# Mutations in a minibinder against a Ruminococcus FMN-binding protein

The target was the pyridoxamine 5'-phosphate oxidase-related FMN-binding protein from Ruminococcus.

Target sequence: MKQITEILKKVGVFYIATTDSNGDPHVRPFGAVAEIDGMTCICTSNQKKCFKEMMHHSRVEISGMCGEMEWIRLTADVVELDSDEVRAAFLEQCPQVRGLYSVGDGIFEVFELQDPECIKYSFNAPPENI

Starting binder sequence: QSEPNKSREEIEAIVREPKNAGILQNFVFDGGPADFDTEGDPDAYEDMLERMAKAMGLEDTNDVVAAIEEWERRTFG

Predicted starting complex, target first:
Amino acid sequence: MKQITEILKKVGVFYIATTDSNGDPHVRPFGAVAEIDGMTCICTSNQKKCFKEMMHHSRVEISGMCGEMEWIRLTADVVELDSDEVRAAFLEQCPQVRGLYSVGDGIFEVFELQDPECIKYSFNAPPENI
Amino acid sequence: QSEPNKSREEIEAIVREPKNAGILQNFVFDGGPADFDTEGDPDAYEDMLERMAKAMGLEDTNDVVAAIEEWERRTFG
């Protein structure tokens, strides 16, 4: 499993900042992450503002606590994976998501985090590239 | 307008079940209700509540709302 996927699982609740069509930032928590064919993936509903923002402007930043006095900043391009095979794989790895989504429901969307760059910060040590 | 069908104690038990806690966490953390585009899809929020009701074995979406509120209270205090 990639270090990026492992760190996001360790964070658990990670905050994704997106940019709307006016250039304004918006941020909200995400809780599910999977690794599918070597791709680190997240999911949402296509009924959400964040879906529309990510489709319009793919560059995102992610932050979250990964330990006592430790946090991350991760930048990436989110790219939609419009494949029912990928949707099924996501539900297999993240069974809690099955309460909201199913393959073929018309709303469940999966995104890959492409070209992720992650820095871990702590109060007691210099930043680390992950 | 409508009240939940379940008592507070029943809602607390529902929220504590690991499957339901996971559904509630994912809903709240996947942008939550504030991130629905209600202008573009005015039924989206209620549709998601109905999906959650089915997944949680609840007949009334007011019980789902009560569960969301209880989950938030337990998590954020």

All structures here were computed models, and the binding outcomes were predictions drawn from them rather than measurements.

## D35L

D35L was expected to weaken the complex with the target. In the binder's loop, Asp35 had rested against target Lys48 and Lys49 and hydrogen-bonded to the backbone of Lys49 and Cys50. The mutant could not be placed reliably on the target. A leucine side chain cannot accept hydrogen bonds, which may have mattered in this version of the loop. The starting sequence remained the working design.

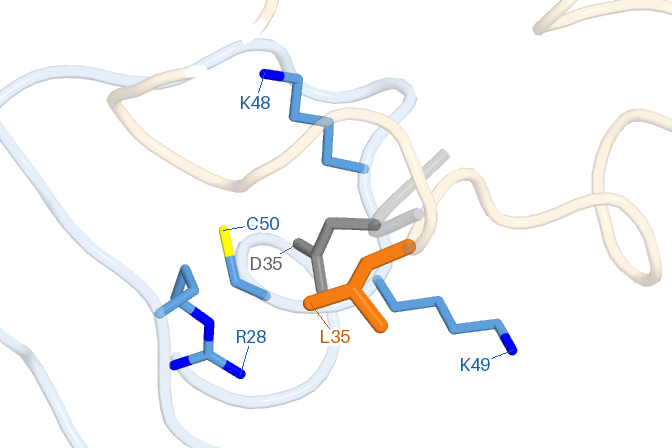
D35L beside target Arg28, Lys48, Lys49 and Cys50, with the old side chain in gray, the new one in orange and target residues in blue. In every panel, a dashed line is a polar contact in that particular model; the text goes by what most predictions agree on, which may be fewer bonds.

## M52E

M52E made predicted binding weaker and was dropped. Met52, on the binder's third helix, had lain against target Leu100. The mutant gave no trustworthy pose, but I suspect that a carboxylate was costly to bury beside that hydrophobic side chain.

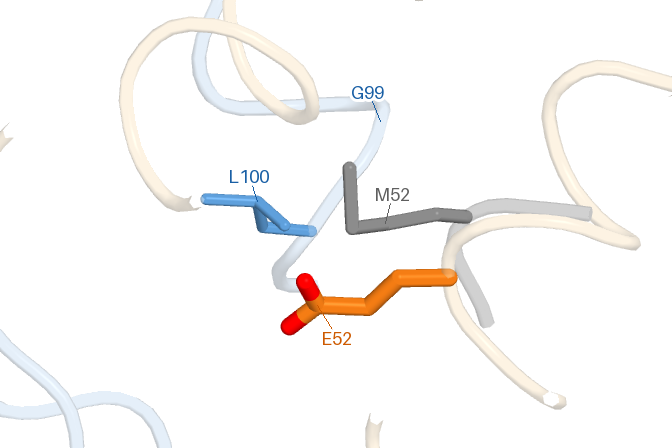
M52E with target Gly99 and Leu100.

## G31W/D37A

With G31W/D37A, the binder was predicted to hold the target more loosely, and neither mutation was kept. In the loop, Gly31 had grazed target Arg28, Pro29 and Lys48, while Asp37 had made a backbone hydrogen bond with target Gln47 and a salt bridge with Lys52. Crowding by the indole and loss of the charge pair were both plausible causes, though the mutant's placement was too uncertain to tell.

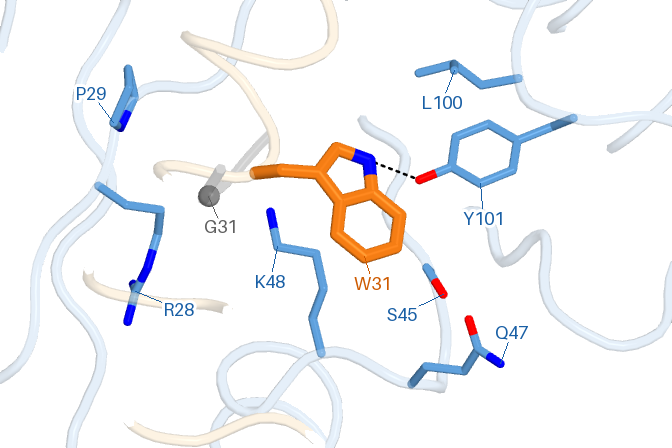
G31W among target residues including Arg28, Pro29, Lys48 and Tyr101.

## N26Y/D30H

As I read the prediction, N26Y/D30H was a non-event for binding. On the second helix, Tyr26 settled against target Gln96, Val97, Leu100 and Tyr101, where asparagine had made only glancing contact. In the loop, His30 gave up aspartate's hydrogen bonds to target Thr44 and Tyr101 and its salt bridge with Lys48, instead leaning on Phe30 and Thr44 and bonding to the Cys43 backbone. Gains and losses may have cancelled, and the working design stood.

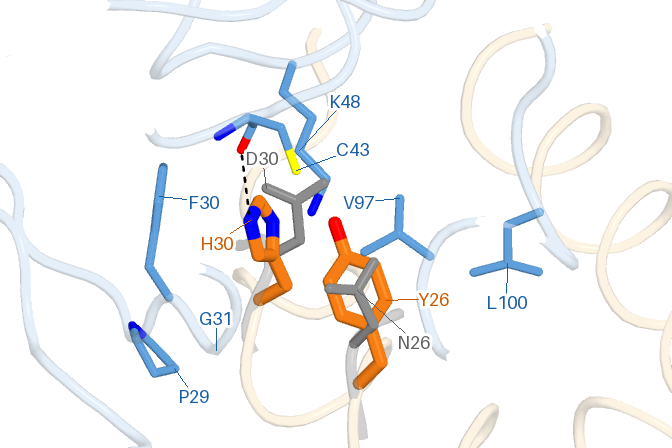
D30H and N26Y with target residues including Phe30, Cys43, Lys48, Val97 and Leu100.

## F29M

Relative to the working design, F29M did not appreciably alter the modelled association, and it was not adopted. Methionine kept this loop position's contact with target Val13 and its backbone hydrogen bond with Phe30, but lost the ring's packing against Pro29 and Phe30. A flexible hydrophobic side chain apparently sufficed.

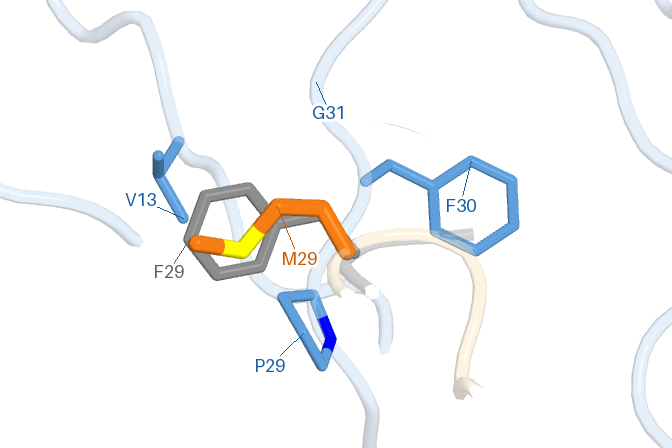
F29M with target Val13, Pro29, Phe30 and Gly31.

## I23H/A44L/R51W

I23H/A44L/R51W was computed to be unfavorable for binding and was set aside. Ile23, on the second helix, had touched target Gly99. On the third, Ala44 had sat against target Gln47, and Arg51 had formed a salt bridge with target Asp105 while lying on Ile107. Tryptophan could not preserve that bridge, but with three mutations and no dependable pose, I could not blame any one of them.

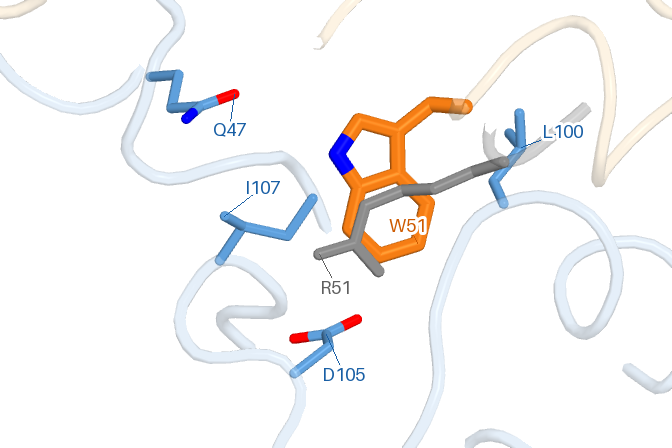
R51W with target Gln47, Leu100, Asp105 and Ile107.

## A34D

A34D was expected to leave the strength of the complex about unchanged. Both alanine and aspartate only brushed target Lys49 from this loop position, so the nearby opposite charge yielded no salt bridge. The working design kept Ala34.

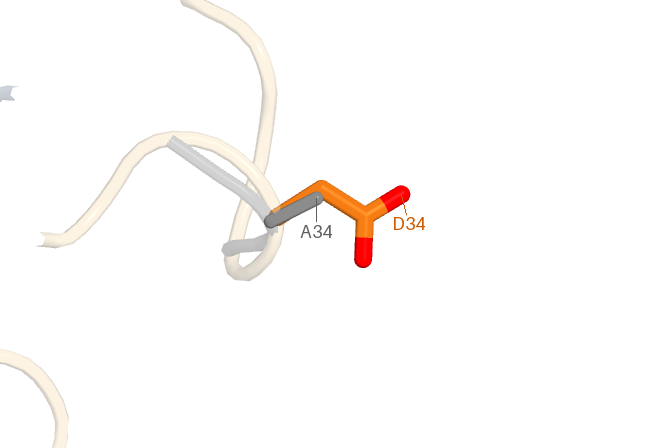
A34D, with no target residue near enough to be drawn.

## F36L/R51E

F36L/R51E made computed binding weaker and was discarded. Phe36, in the loop, had covered target Gln47 and Lys48, and leucine offered less surface for that purpose. Glutamate at binder position 51 put a like charge where arginine had paired with target Asp105. Either could have hurt, and no convincing arrangement of the complex emerged.

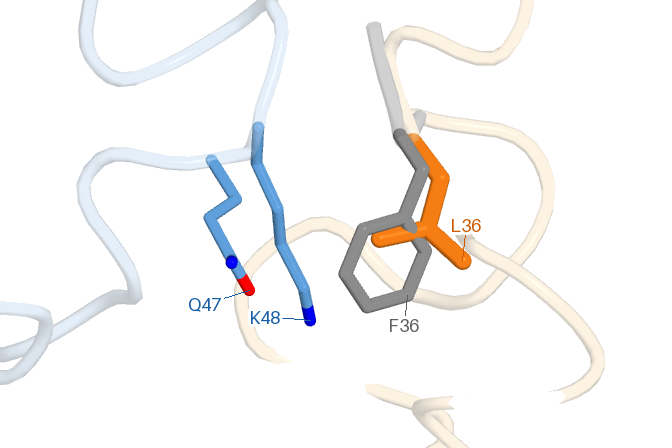
F36L with target Gln47 and Lys48.

## E17D/D60S

The E17D/D60S mutant was predicted to bind much like the working design and was not retained. Neither loop position made lasting contact with the target before or after, which fitted the outcome.

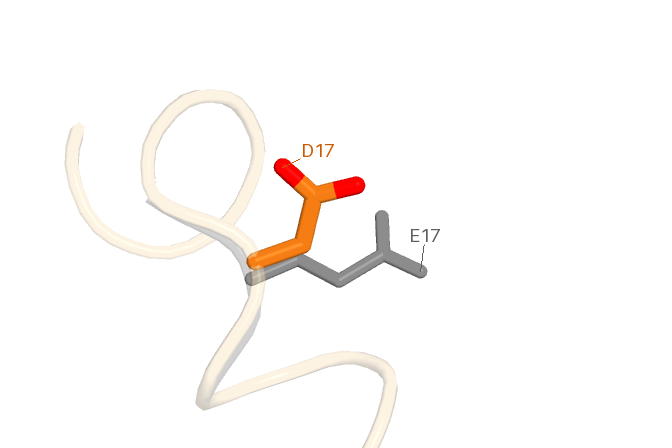
E17D, with no target residue within drawing distance.

## N26D/D35L

To my eye, N26D/D35L was a loss for predicted binding. It again removed the Asp35 side chain from the target backbone around Lys49 and Cys50, and it added a charge where Asn26 had skimmed target Ala32, Val97 and Leu100. The pose was unresolved. Since D35L had already fared worse alone, this mutant said little about N26D, and neither was kept.

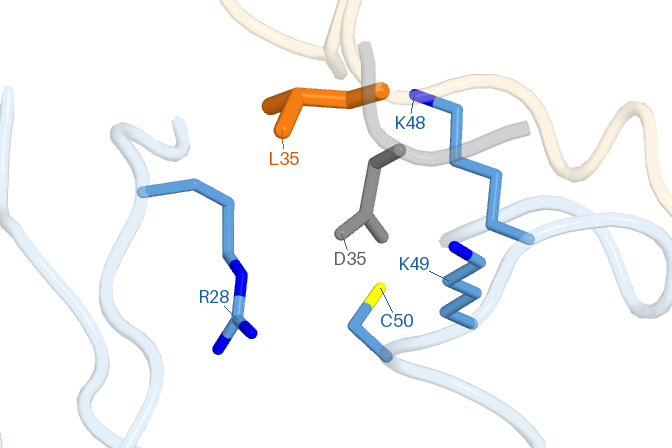
D35L with target Arg28, Lys48, Lys49 and Cys50.

## A55T

Compared with the working design, A55T left the predicted association essentially as it was. On the third helix, threonine preserved alanine's contact with target Gly99 and added a hydrogen bond to its backbone, while binder Asp30 stopped packing against target Thr44. The new bond may only have repaid the cost of taking a hydroxyl out of water. Ala55 stayed.

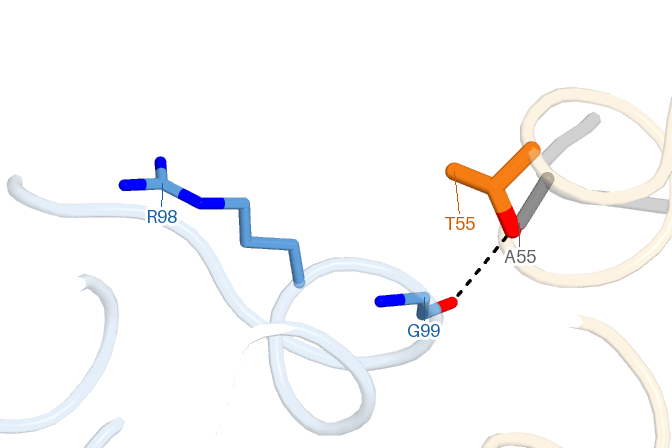
A55T with target Arg98 and Gly99.

## N26A/D30N/F36W

N26A/D30N/F36W was strongly favorable for predicted binding and became the working design. Ala26 fitted against target Gln96 and Leu100, suggesting that a small nonpolar side chain suited this face of the helix. Trp36 kept phenylalanine's contacts with target Gln47 and Lys48 and extended to Ser45. Asn30 still hydrogen-bonded to target Tyr101 and, through its backbone, to Lys48, but lost the Thr44 contacts and the salt bridge.

Nearby, binder Phe29 gained a backbone hydrogen bond with target Gly31 and ceased packing against Phe30. The three mutations came together, so the credit belonged to the set.

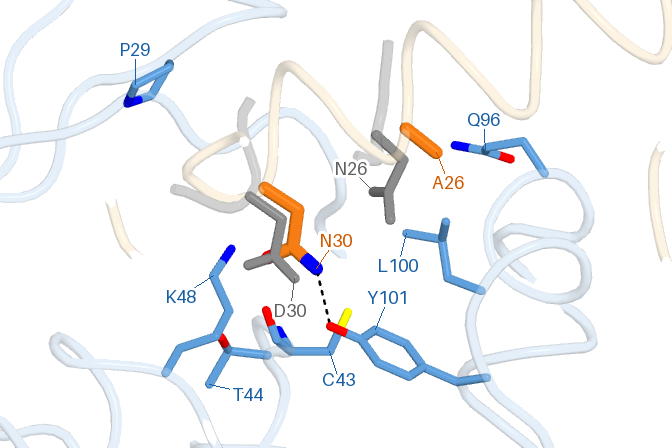
D30N and N26A with target residues including Thr44, Lys48, Gln96, Leu100 and Tyr101.

## N30V/W36E

N30V/W36E was expected to weaken the complex and was not carried forward. Val30 exchanged asparagine's hydrogen bonds for packing against target Cys43, Thr44, Val97 and Tyr101. Glu36 lost the indole's contacts and only just reached target Val27, Arg28 and Lys49. Binder Gly31 and Asp35 also lost their backbone bonds to target Pro29 and Lys49, respectively, so the disturbance seemed to spread along the loop.

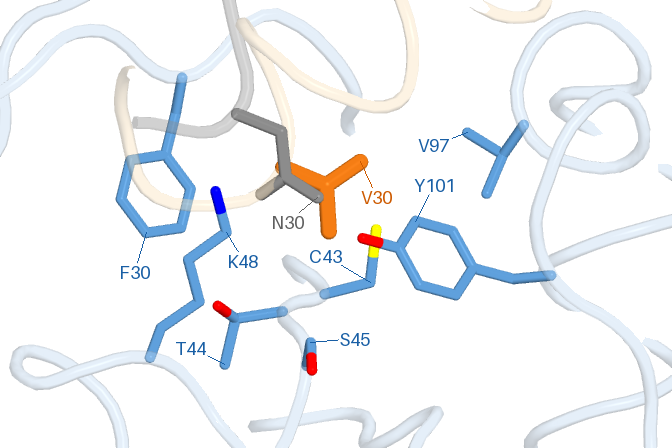
N30V with target residues including Cys43, Thr44, Val97 and Tyr101.

## D35V/A55S

D35V/A55S made little difference to predicted binding, and the working design was unchanged. Ser55, like threonine earlier, hydrogen-bonded to the backbone of target Gly99. Val35 merely lay against target Arg28, giving up the salt bridge that Asp35 now made there, along with its bonds to Lys49 and Cys50.

The loop appeared to compensate: binder Thr38 and Glu39 made backbone hydrogen bonds with target Lys49, and Glu39 took over the bridge to target Arg28. That might explain why losing Asp35 was tolerated here, unlike D35L in the starting sequence.

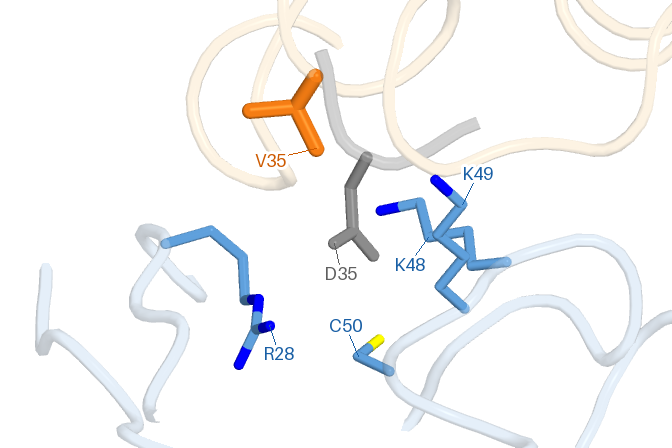
D35V with target Arg28, Lys48, Lys49 and Cys50.

## Q25R

With Q25R, the binder was predicted to hold the target more tightly, and this mutant became the working design. Gln25, on the second helix, had no persistent partner, whereas the longer arginine lightly touched target Gly12, Val13 and Gly31. Elsewhere, binder Asp41 gained a salt bridge with target Lys52. The improvement belonged to this mutation alone, although such light contacts explained it only in part.

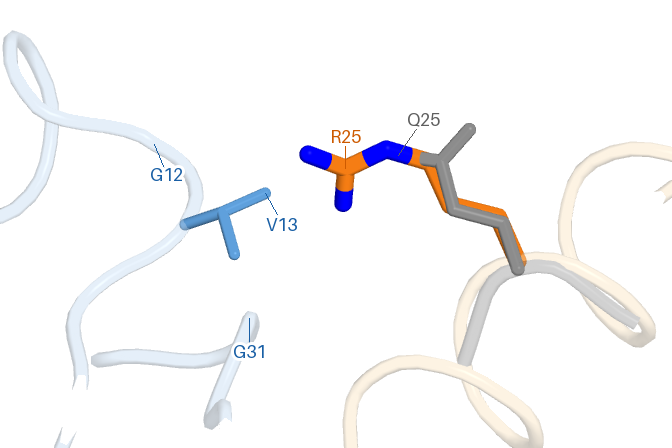
Q25R with target Gly12, Val13 and Gly31.

## F27Y/F29V/A55M

As I saw it, F27Y/F29V/A55M was a large loss for predicted binding, and it was dropped. Phe27 had rested on target Leu100, Phe29 on target Val13 and Pro29, and Ala55 on target Gly99. An added hydroxyl, a shorter branched side chain and extra bulk could each have spoiled the respective fit, but there was no credible pose to distinguish among them.

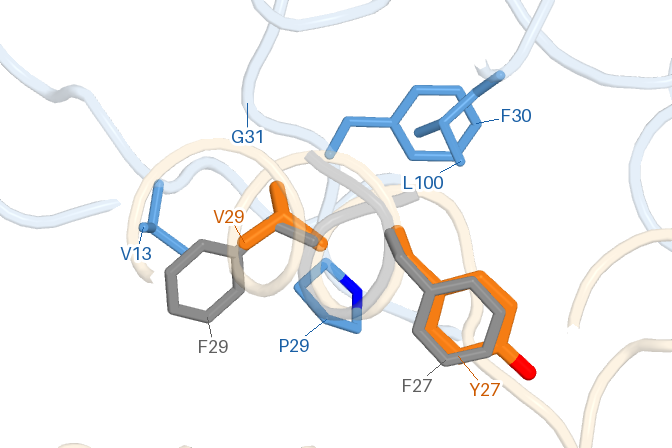
F29V and F27Y with target Val13, Pro29, Phe30, Gly31 and Leu100.

## N30D/G40A

Relative to the working design, N30D/G40A strengthened the modelled association, and both mutations were kept. The restored Asp30 regained its hydrogen bond to target Thr44, retained those to Tyr101 and Lys48, and packed against Tyr101 as well as Leu100. In the same loop, Ala40 hardly touched target Lys52, just like glycine. The contacts pointed toward aspartate, but alanine might have helped by stiffening the loop, and neither was tested alone.

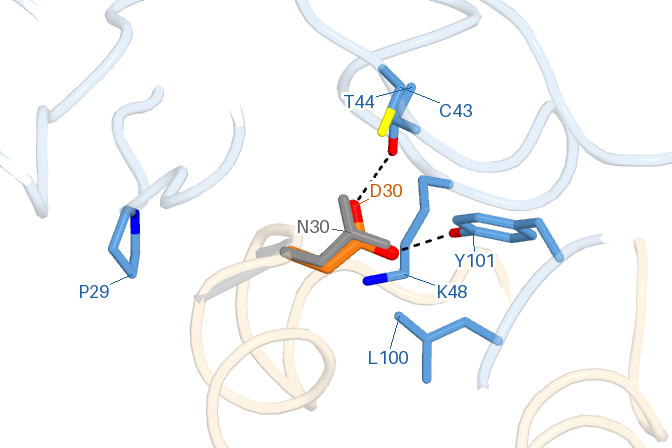
N30D with target residues including Thr44, Lys48, Leu100 and Tyr101.

## D30I

D30I was computed to be highly unfavorable for binding and was rejected. Isoleucine kept the backbone hydrogen bond to target Lys48 and found contacts with Cys43 and Val97, but lost the bonds to Thr44 and Tyr101. Binder Arg51 also slipped off target Ile107. I inferred that nonpolar packing could not replace a hydrogen-bonding side chain here, consistent with the earlier mutant carrying Val30.

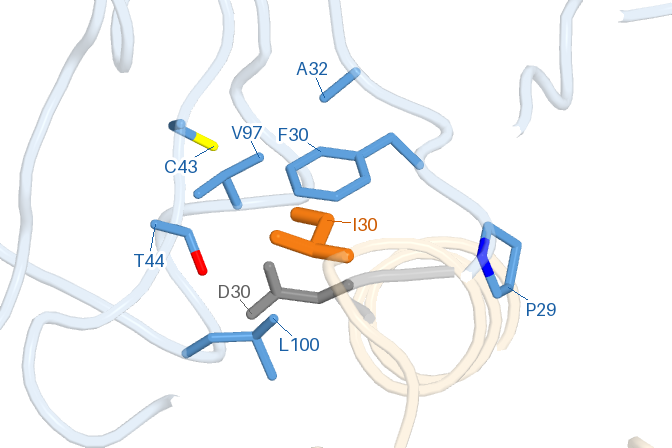
D30I with target residues including Cys43, Thr44, Val97 and Leu100.

## The final design: Q25R/N26A/F36W/G40A

The best design carried Q25R/N26A/F36W/G40A, with position 30 back at its original aspartate. It was predicted to bind far better than the starting sequence, and its interface was modelled with confidence.

Final binder sequence: QSEPNKSREEIEAIVREPKNAGILRAFVFDGGPADWDTEADPDAYEDMLERMAKAMGLEDTNDVVAAIEEWERRTFG

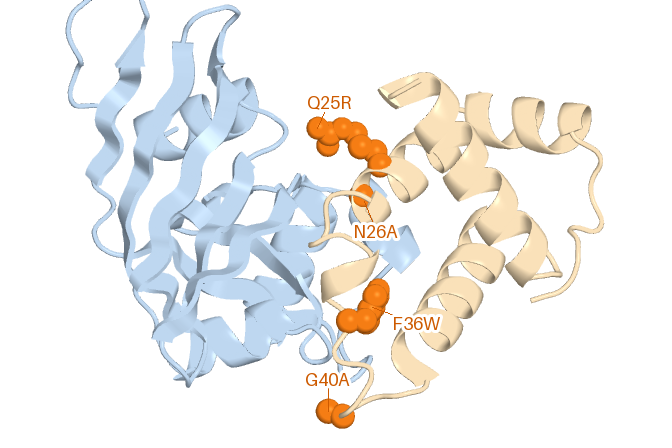
The whole final complex, with the target in pale blue, the binder in pale orange and side chains that differ from the start as orange spheres.

## What this target wants from a binder

The predictions favored a binder loop that hydrogen-bonded to the target backbone at Pro29, Gly31, Gln47 and Lys49. Within that loop, position 30 called for a polar side chain, with aspartate reaching target Thr44 and Tyr101 in the best design. Binder position 29 accepted phenylalanine or methionine, and the best designs had tryptophan at 36, against target Gln47 and Lys48. Binder Asp35, Asp37 and Asp41 supplied negative charge opposite target Arg28 and Lys52.

On the helices, the predictions favored nonpolar cover for target Gly99 and Leu100, provided by binder Ile23, Ala26, Phe27, Met48, Met52 and Ala55, with small hydroxyl-bearing residues also tolerated at 55. Binder Arg51 paired with target Asp105, and Arg25 bonded to the backbone of target Gly12 in the final model.

The clearest things to avoid in the binder were isoleucine at 30, glutamate at 52 and, at least in the starting loop, leucine at 35. Replacing Arg51 or removing the aromatic ring at 36 also accompanied weaker predicted binding, though each was only tried alongside other mutations.